The target is 6-carboxy-5,6,7,8-tetrahydropterin synthase from Thermoflavifilum, and the binder is a nanobody.

Target sequence: MNRVRVTRVFHFEAAHALYGYDGKCRHIHGHGYELHVTLMGEPLQDPSHPKQGMVMDFGDIKQCIQQHIIEQFDHALLLCKHTPFIELADALQQHTDRIVWLDYTPTCENLVIDFARRIQSVLPAHVQLHHLTLYETPSSYASWYAEDQPA

Starting nanobody: QVQLQESGGGLVQAGSSLRLACAATGSTDNIILTGWYRQAPGKQRGMVAIIFLGVLALYADSVKGRFTISRDNAKNTVYLQMNSLKPEDTATYYCHAVASVLIGGEYRVAHYWGQGTQVTVSS

Backbone model:
């Protein structure tokens, strides 16, 4: 039995504004995010299967991540809805649909946790999410590993 | 507390330009959003342009391409440059600011309005 990791890399651009506990708003920060998605499983062994020899087709990985992450977050302004920013929702939403309201502060750490949930909810049963790494700059990143999570 | 003072209104001919200014004083560090609203007689006050966190500018469809909102951070002043003015732009223009304020130990949003400045565009 051979278990293999496969990785696909994705890019998107988003901005966030963070709200401080001192009541002061932080500046808007834009990032070119780079997301490394690592899946794990045994390559399909059925010789008659169109995807035999693959853990998961790289095209199917692409479609999954595009649909569940990239299409929502790319070119978006990320805001936590549990801040005073939410009282501006009507004014902002009248003129743009590119705001993503999140249940959490949109730090690199919280984003990668959210992305893990989204991916795990849609993976085929024979494929496991091994880890994610989300770079907000070339030198700054957060990683989520399945083995680090409680059972 | 935030205080807003508008200036720059007046009477102009159609096709002309005006620049409105809104100077903010007081606790300006906590301002989240500043903008311009307008109200013509018999109409409700409507959004013209807003600037979120001094960077993201949004406009009503009726003014896109003609009006520009900007902020001078050093002066705590927001400007509305109004080009190619039309008679339908005639209204009282109000500066609006939204700030985070401490009320009863919690941070909440407070809204502040200027007194308004009249813009009249003649044919």
């Amino acid at each position: 039995m051979n278990r293999v990791r496969v990785t696909r890399v994705f890019h998107f651009e988003a901005a966030h504004a963070l709200y401080g506990y001192d009541g002061k708003c932080r500046h808007i920060h834009g990032h070119g995010y780079e997301l490394h998605v690592t899946l794990m499983g045994e390559p399909l062994q059925d010789p008659s299967h169109p995807k035999q020899g693959m853990v998961m087709d790289f095209g199917d990985i692409k479609q999954c991540i595009q649909q569940h992450i990239i299409e929502q977050f790319d070119h978006a302004l990320l805001l936590c809805k549990h801040t005073p920013f939410i009282e501006l929702a009507d004014a902002l939403q009248q003129h743009t649909d590119r705001i993503v309201w999140l249940d959490y502060t949109p730090t690199c750490e919280n984003l990668v946790i959210d992305f893990a949930r989204r991916i795990q909810s849609v993976l085929p049963a024979h494929v496991q999410l091994h880890h994610l790494t989300l770079y907000e700059t070339p030198s700054s990143y957060a990683s989520w590993y399945a083995e680090d999570q409680p059972a | 507390q935030v205080q807003l003072q508008e200036s720059g209104g007046g009477l102009v001919q159609a096709g002309s330009s005006l620049r409105l200014a809104c100077a903010a004083t007081g606790s300006t560090d906590n301002i989240i959003l500043t903008g311009w609203y307008r109200q013509a007689p018999g109409k409700q006050r409507g959004m013209v342009a807003i600037i979120f966190l001094g960077v993201l500018a949004l406009y009503a469809d009726s003014v896109k391409g003609r009006f520009t909102i900007s902020r001078d951070n050093a002066k705590n002043t927001v400007y509305l440059q109004m080009n190619s003015l039309k008679p339908e732009d005639t209204a009282t223009y109000y500066c609006h600011a939204v700030a985070s304020v401490l009320i009863g130990g919690e941070y909440r949003v407070a809204h502040y309005w200027g007194q308004g400045t009249q813009v009249t565009v003649s044919s």

The site is a largely hydrophobic surface where the target's helical residues P84, F85, E87, L88, L92 and H95 meet strand residues L77 and L79 and loop residues including Y19, G23, C25 and I28. Numbering runs sequentially along each chain, without an antibody scheme.

All structures and binding changes here come from computer prediction, not from laboratory measurement. Each variant is built on and compared with the baseline, the best design so far.

Q: What happens with L33T in CDR1 and L58H in CDR2?

A: The variant is predicted to bind worse. In the baseline, L33 rests against target L88, and L58 against target L92, H95 and T96. The variant cannot be placed reliably, but its more polar side chains may suit this helical face poorly.

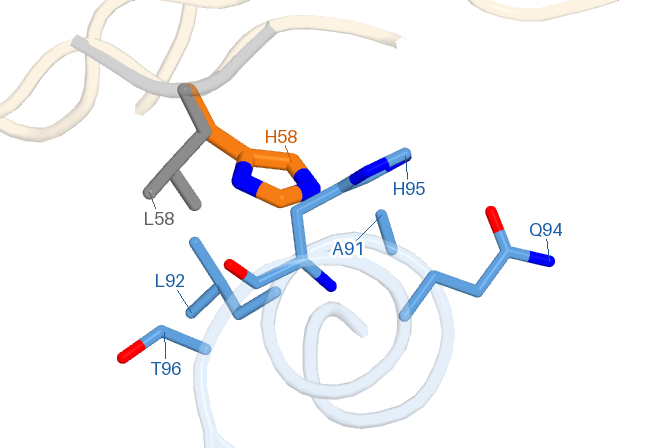
L58H overlaid on the baseline pose near target L92, H95 and T96, with the old side chain gray, the new one orange and target residues blue. In every panel, a dashed line is a polar contact in that particular model; some don't hold up in repeat predictions, and the text doesn't count them.

Q: How does N30S in CDR1 fare?

A: It comes out about level, so the baseline stays. N30 grazes target G23 and K24, and serine only brushes target C25, suggesting a peripheral position.

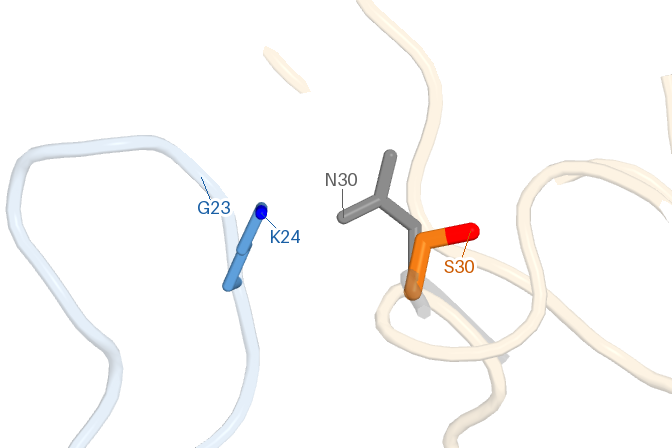
N30S beside target G23 and K24.

Q: What about L33R in CDR1 with L56A in CDR2?

A: This pair comes out behind in the prediction. L33 contacts target L88, while L56 hardly reaches target L77. No dependable pose emerges, though a charge beside the target's leucine is a plausible cost.

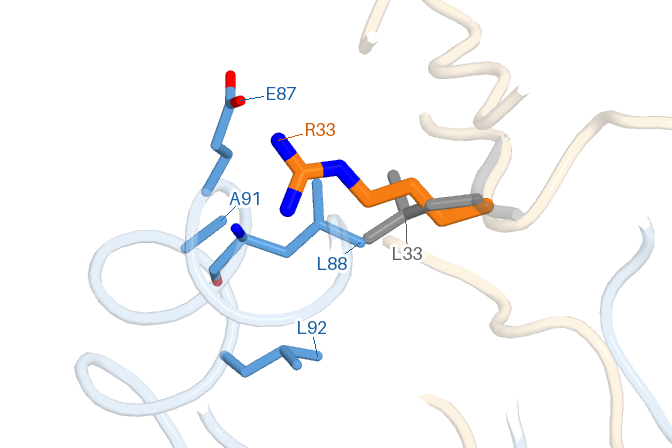
L33R overlaid on the baseline pose near target E87, L88, A91 and L92.

Q: What does Y59T in CDR2 do?

A: Predicted binding is essentially unchanged, and the substitution is not kept. Both side chains merely skim target H95, so little seems to be at stake.

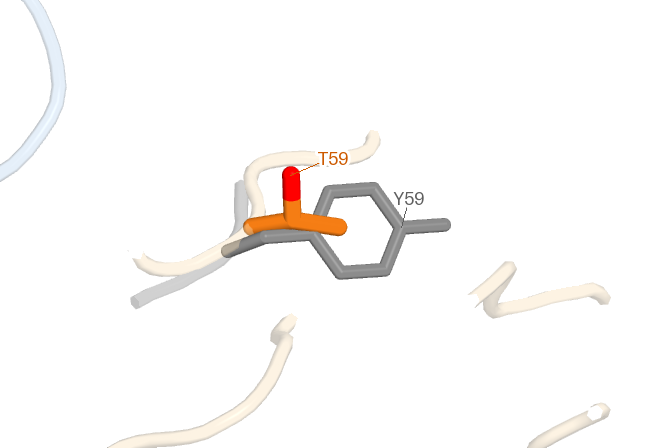
Y59T, with no target residue near enough to draw.

Q: How do D29L in CDR1 and L53N in CDR2 compare with the baseline?

A: Together they are predicted to bind worse. D29 scarcely meets target K24, whereas L53 lies against target I28 and F85. The new contacts are uncertain, but a polar amide probably matches those hydrophobic partners less well.

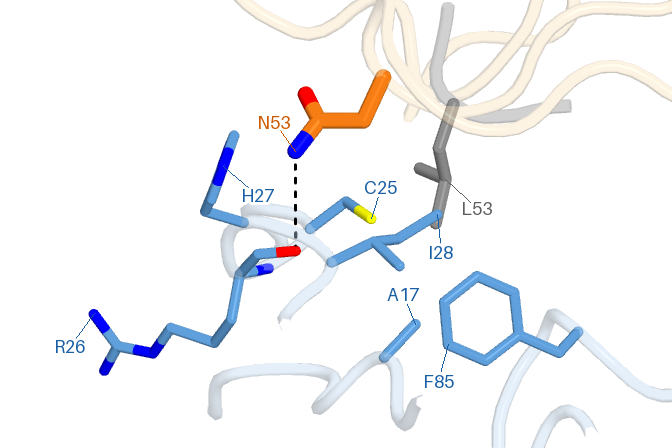
L53N near target C25, I28 and F85.

Q: What follows from I50V in CDR2 plus Y107L in CDR3?

A: The prediction puts this variant behind. I50 only brushes target L92, while Y107 lies along target D22 and G23 and hydrogen-bonds to the D22 backbone. Leucine's side chain cannot make that bond, but without a reliable pose the cause stays open.

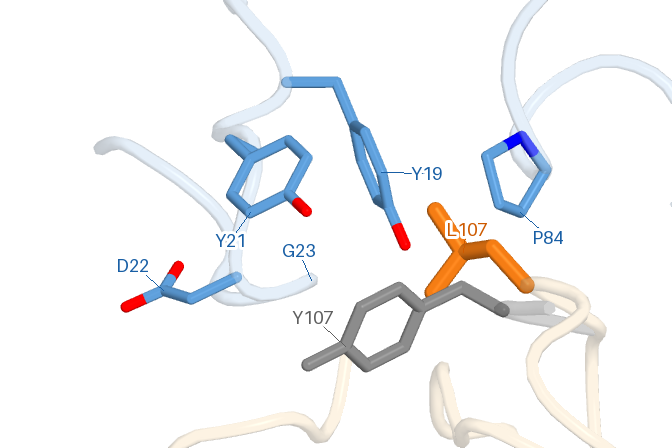
Y107L near target Y19, D22, G23 and P84.

Q: And if Y107L is paired with V109K, also in CDR3?

A: This too is predicted to bind worse. Besides losing the tyrosine, it replaces a valine that touches target P84 and E87. Lysine might be expected to pair with that glutamate, but no trustworthy pose supports the idea.

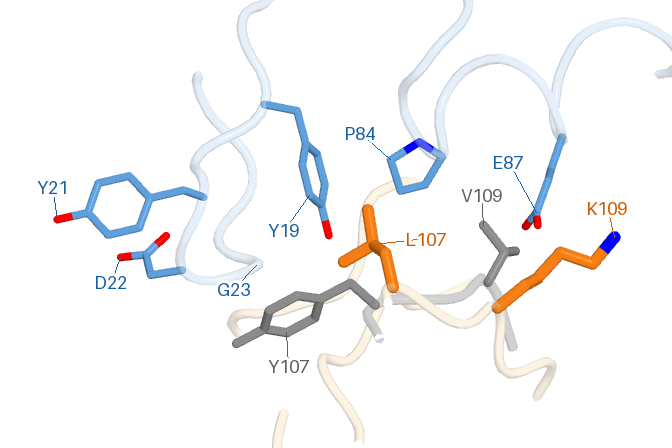
Y107L and V109K near target D22, G23, P84 and E87.

Q: What does L58F in CDR2 do?

A: It is predicted to bind better and becomes the baseline. Phenylalanine meets the same target residues as leucine: L92, H95 and T96. Its broad, nonpolar ring may cover them more fully, which the smaller, more polar histidine tried earlier might not manage.

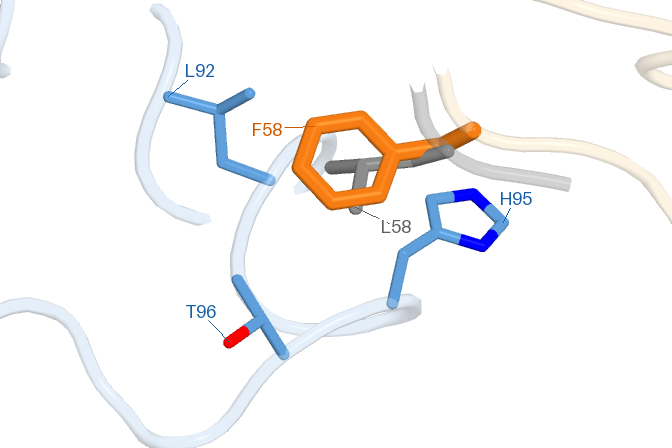
L58F against target L92, H95 and T96.

Q: How does F52V in CDR2 fare with Y107R in CDR3?

A: The variant comes out far behind in the prediction. F52 sits centrally among target I28, L77, L79, F85, L88 and L92, and valine is probably too small to span them. The tyrosine contacting target Y19, D22 and G23 goes too, and the resulting pose is uncertain.

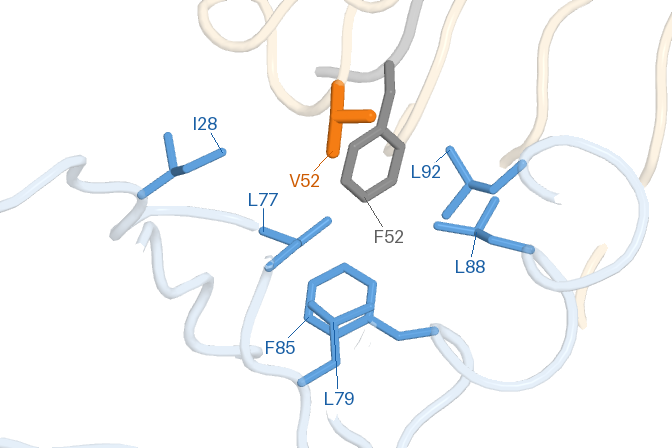
F52V among target I28, L77, L79, F85, L88 and L92.

Q: What happens with I32L in CDR1 and Y107P in CDR3?

A: The pair comes out ahead in the prediction, and both are carried forward. L32 keeps isoleucine's contacts with target C25, F85 and L88 and adds P84. P107 trades tyrosine's loop contacts for target P84, which binder S100 also reaches while losing its hydrogen bond to target Y19. Packing around P84 may outweigh the lost hydrogen bonds, though neither substitution can be credited alone.

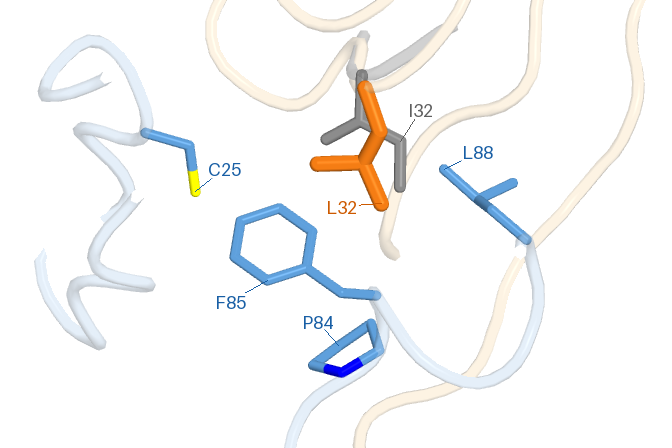
I32L beside target C25, P84, F85 and L88.

Q: What about L53I in CDR2 with V98L in CDR3?

A: Predicted binding is far worse. In the baseline, L53 fits against target C25, I28 and F85, and V98 against target L88. The variant has no reliable placement. Since both substitutions stay hydrophobic, branching or bulk may be the problem.

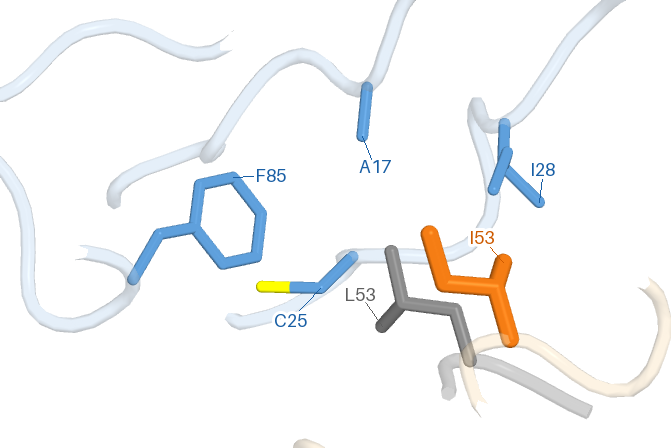
L53I overlaid on the baseline pose near target C25, I28 and F85.

Q: How do L53F in CDR2 and V109A in CDR3 fare?

A: They fall far behind in the prediction. F53 gains target L79 and L88 but leaves C25, while binder F52 loses target I28 and F85, suggesting that the neighboring rings compete for space. A109 still touches target E87 and adds a backbone hydrogen bond to it, without rescuing the pair.

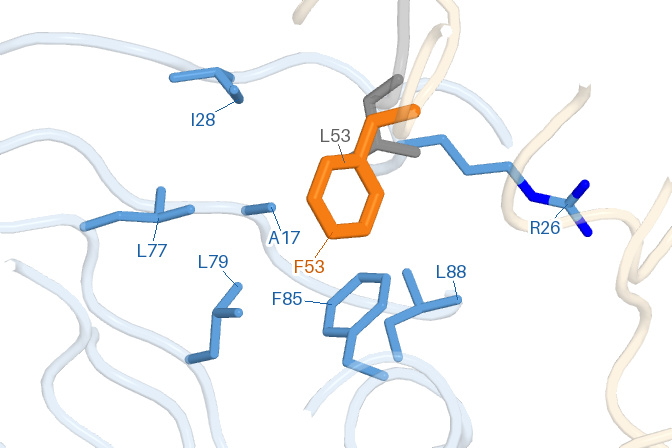
L53F among target I28, L79, F85 and L88.

Q: What comes of L32M in CDR1 and F52M in CDR2?

A: This variant is predicted to bind worse. Most contacts survive, but position 32 loses target C25 and position 52 loses target I28. Although binder S100 regains its hydrogen bond to target Y19, flexible methionines may fill the site less snugly.

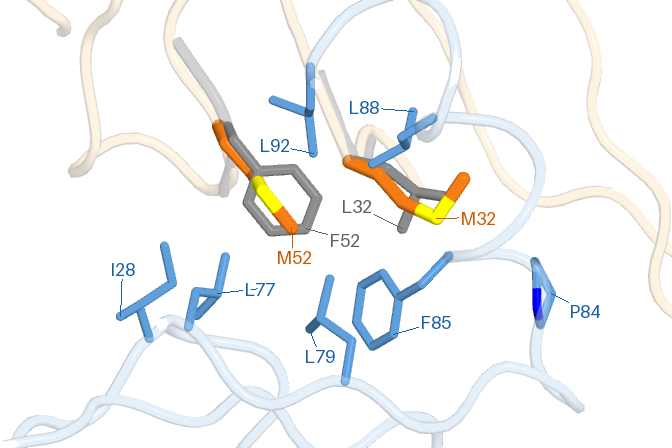
F52M and L32M near target I28, P84, F85, L88 and L92.

Q: What is the effect of V55F in CDR2 with V109R in CDR3?

A: The prediction places it far behind. V55 contacts target I28, and V109 target E87. The larger replacements may crowd the interface, but there is no dependable pose to confirm this.

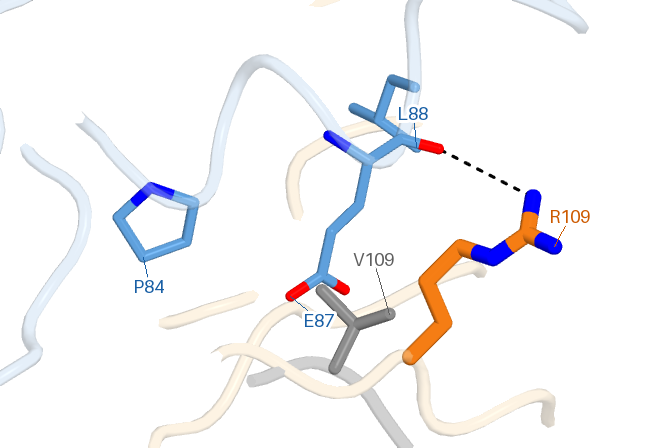
V109R near target P84, E87 and L88.

Q: How does V109L in CDR3 do alone?

A: It comes out behind in the prediction. Leucine keeps target E87 and adds L88, while binder D29 gains a salt bridge with target K24. These added contacts do not explain the loss.

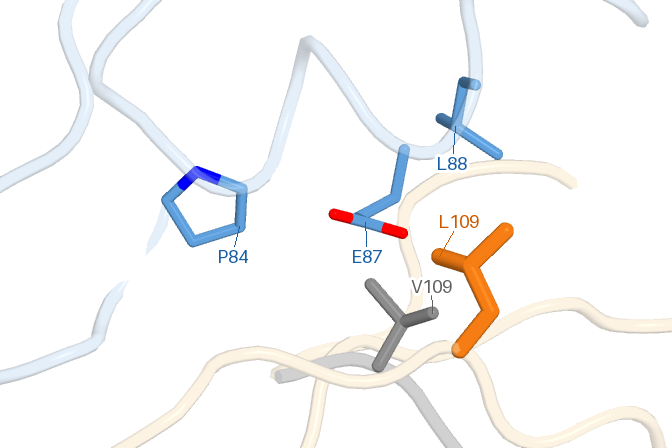
V109L beside target P84, E87 and L88.

Q: And L33R in CDR1 alone?

A: It is predicted to bind far worse. The leucine resting on target L88 gives way to a long, charged side chain, and the binder can no longer be placed with confidence. Together with the earlier variant containing L33T, this suggests that the position needs nonpolar packing.

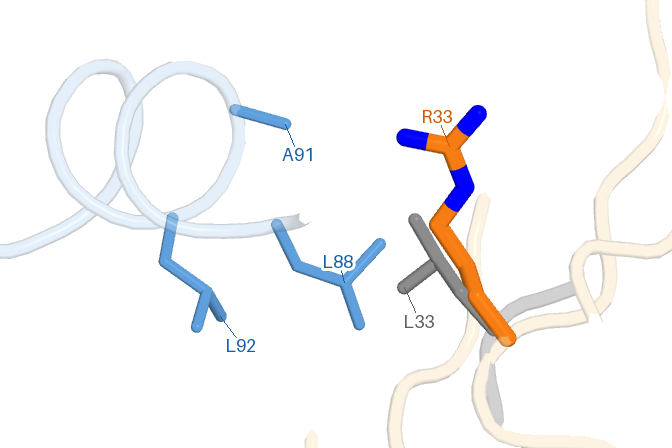
L33R near target L88, A91 and L92.

Q: What happens with N30S and T34E, both in CDR1?

A: The variant is predicted to bind better, and both are kept. In the baseline, neither position has a stable target contact. Afterward S30 just grazes target C25 and E34 still has none, so contacts do not explain the gain. N30S was neutral on an earlier baseline, but T34E is never tested alone.

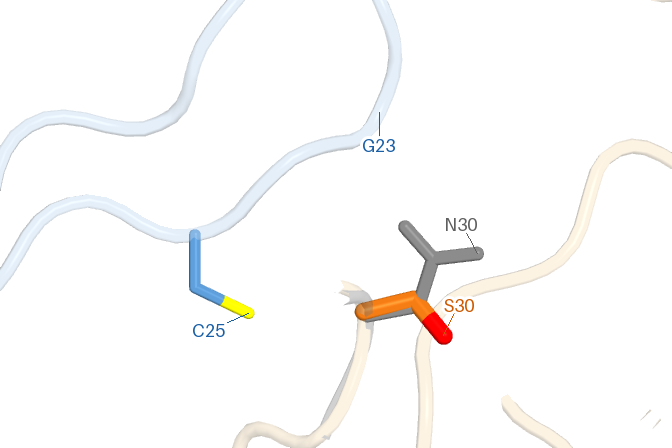
N30S near target G23 and C25.

The best design overall carries N30S, I32L, T34E, L58F and Y107P. It is predicted to bind far better than the starting nanobody, with moderate confidence in the modelled interface.

Final nanobody: QVQLQESGGGLVQAGSSLRLACAATGSTDSILLEGWYRQAPGKQRGMVAIIFLGVLAFYADSVKGRFTISRDNAKNTVYLQMNSLKPEDTATYYCHAVASVLIGGEPRVAHYWGQGTQVTVSS

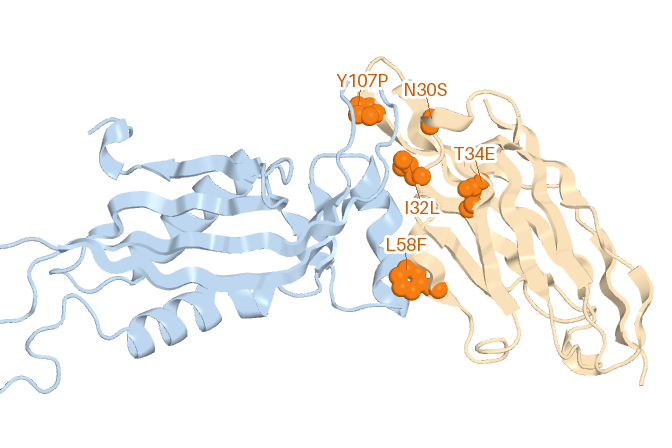
The final complex, with the target pale blue, the binder pale orange and side chains that differ from the start as orange spheres.

Against this target, the predictions favor a closely fitted hydrophobic surface. Binder F52 supplies the central aromatic ring, with leucines at 32 and 53 covering target C25 and F85, and binder L33 and V98 meeting target L88. Phenylalanine is preferred to leucine at 58, against target L92, H95 and T96, and framework M47 also touches that histidine. In CDR3, valine is favored at 109 beside target E87, and proline at 107, in combination with binder L32, suits target P84.

The predictions argue against arginine at binder position 33 and leucine at 109. On the weaker evidence of paired substitutions, they also discourage replacing the ring at 52, reshaping 53, placing polar side chains on the hydrophobic patch, and putting a positive charge at 109 simply because target E87 is nearby.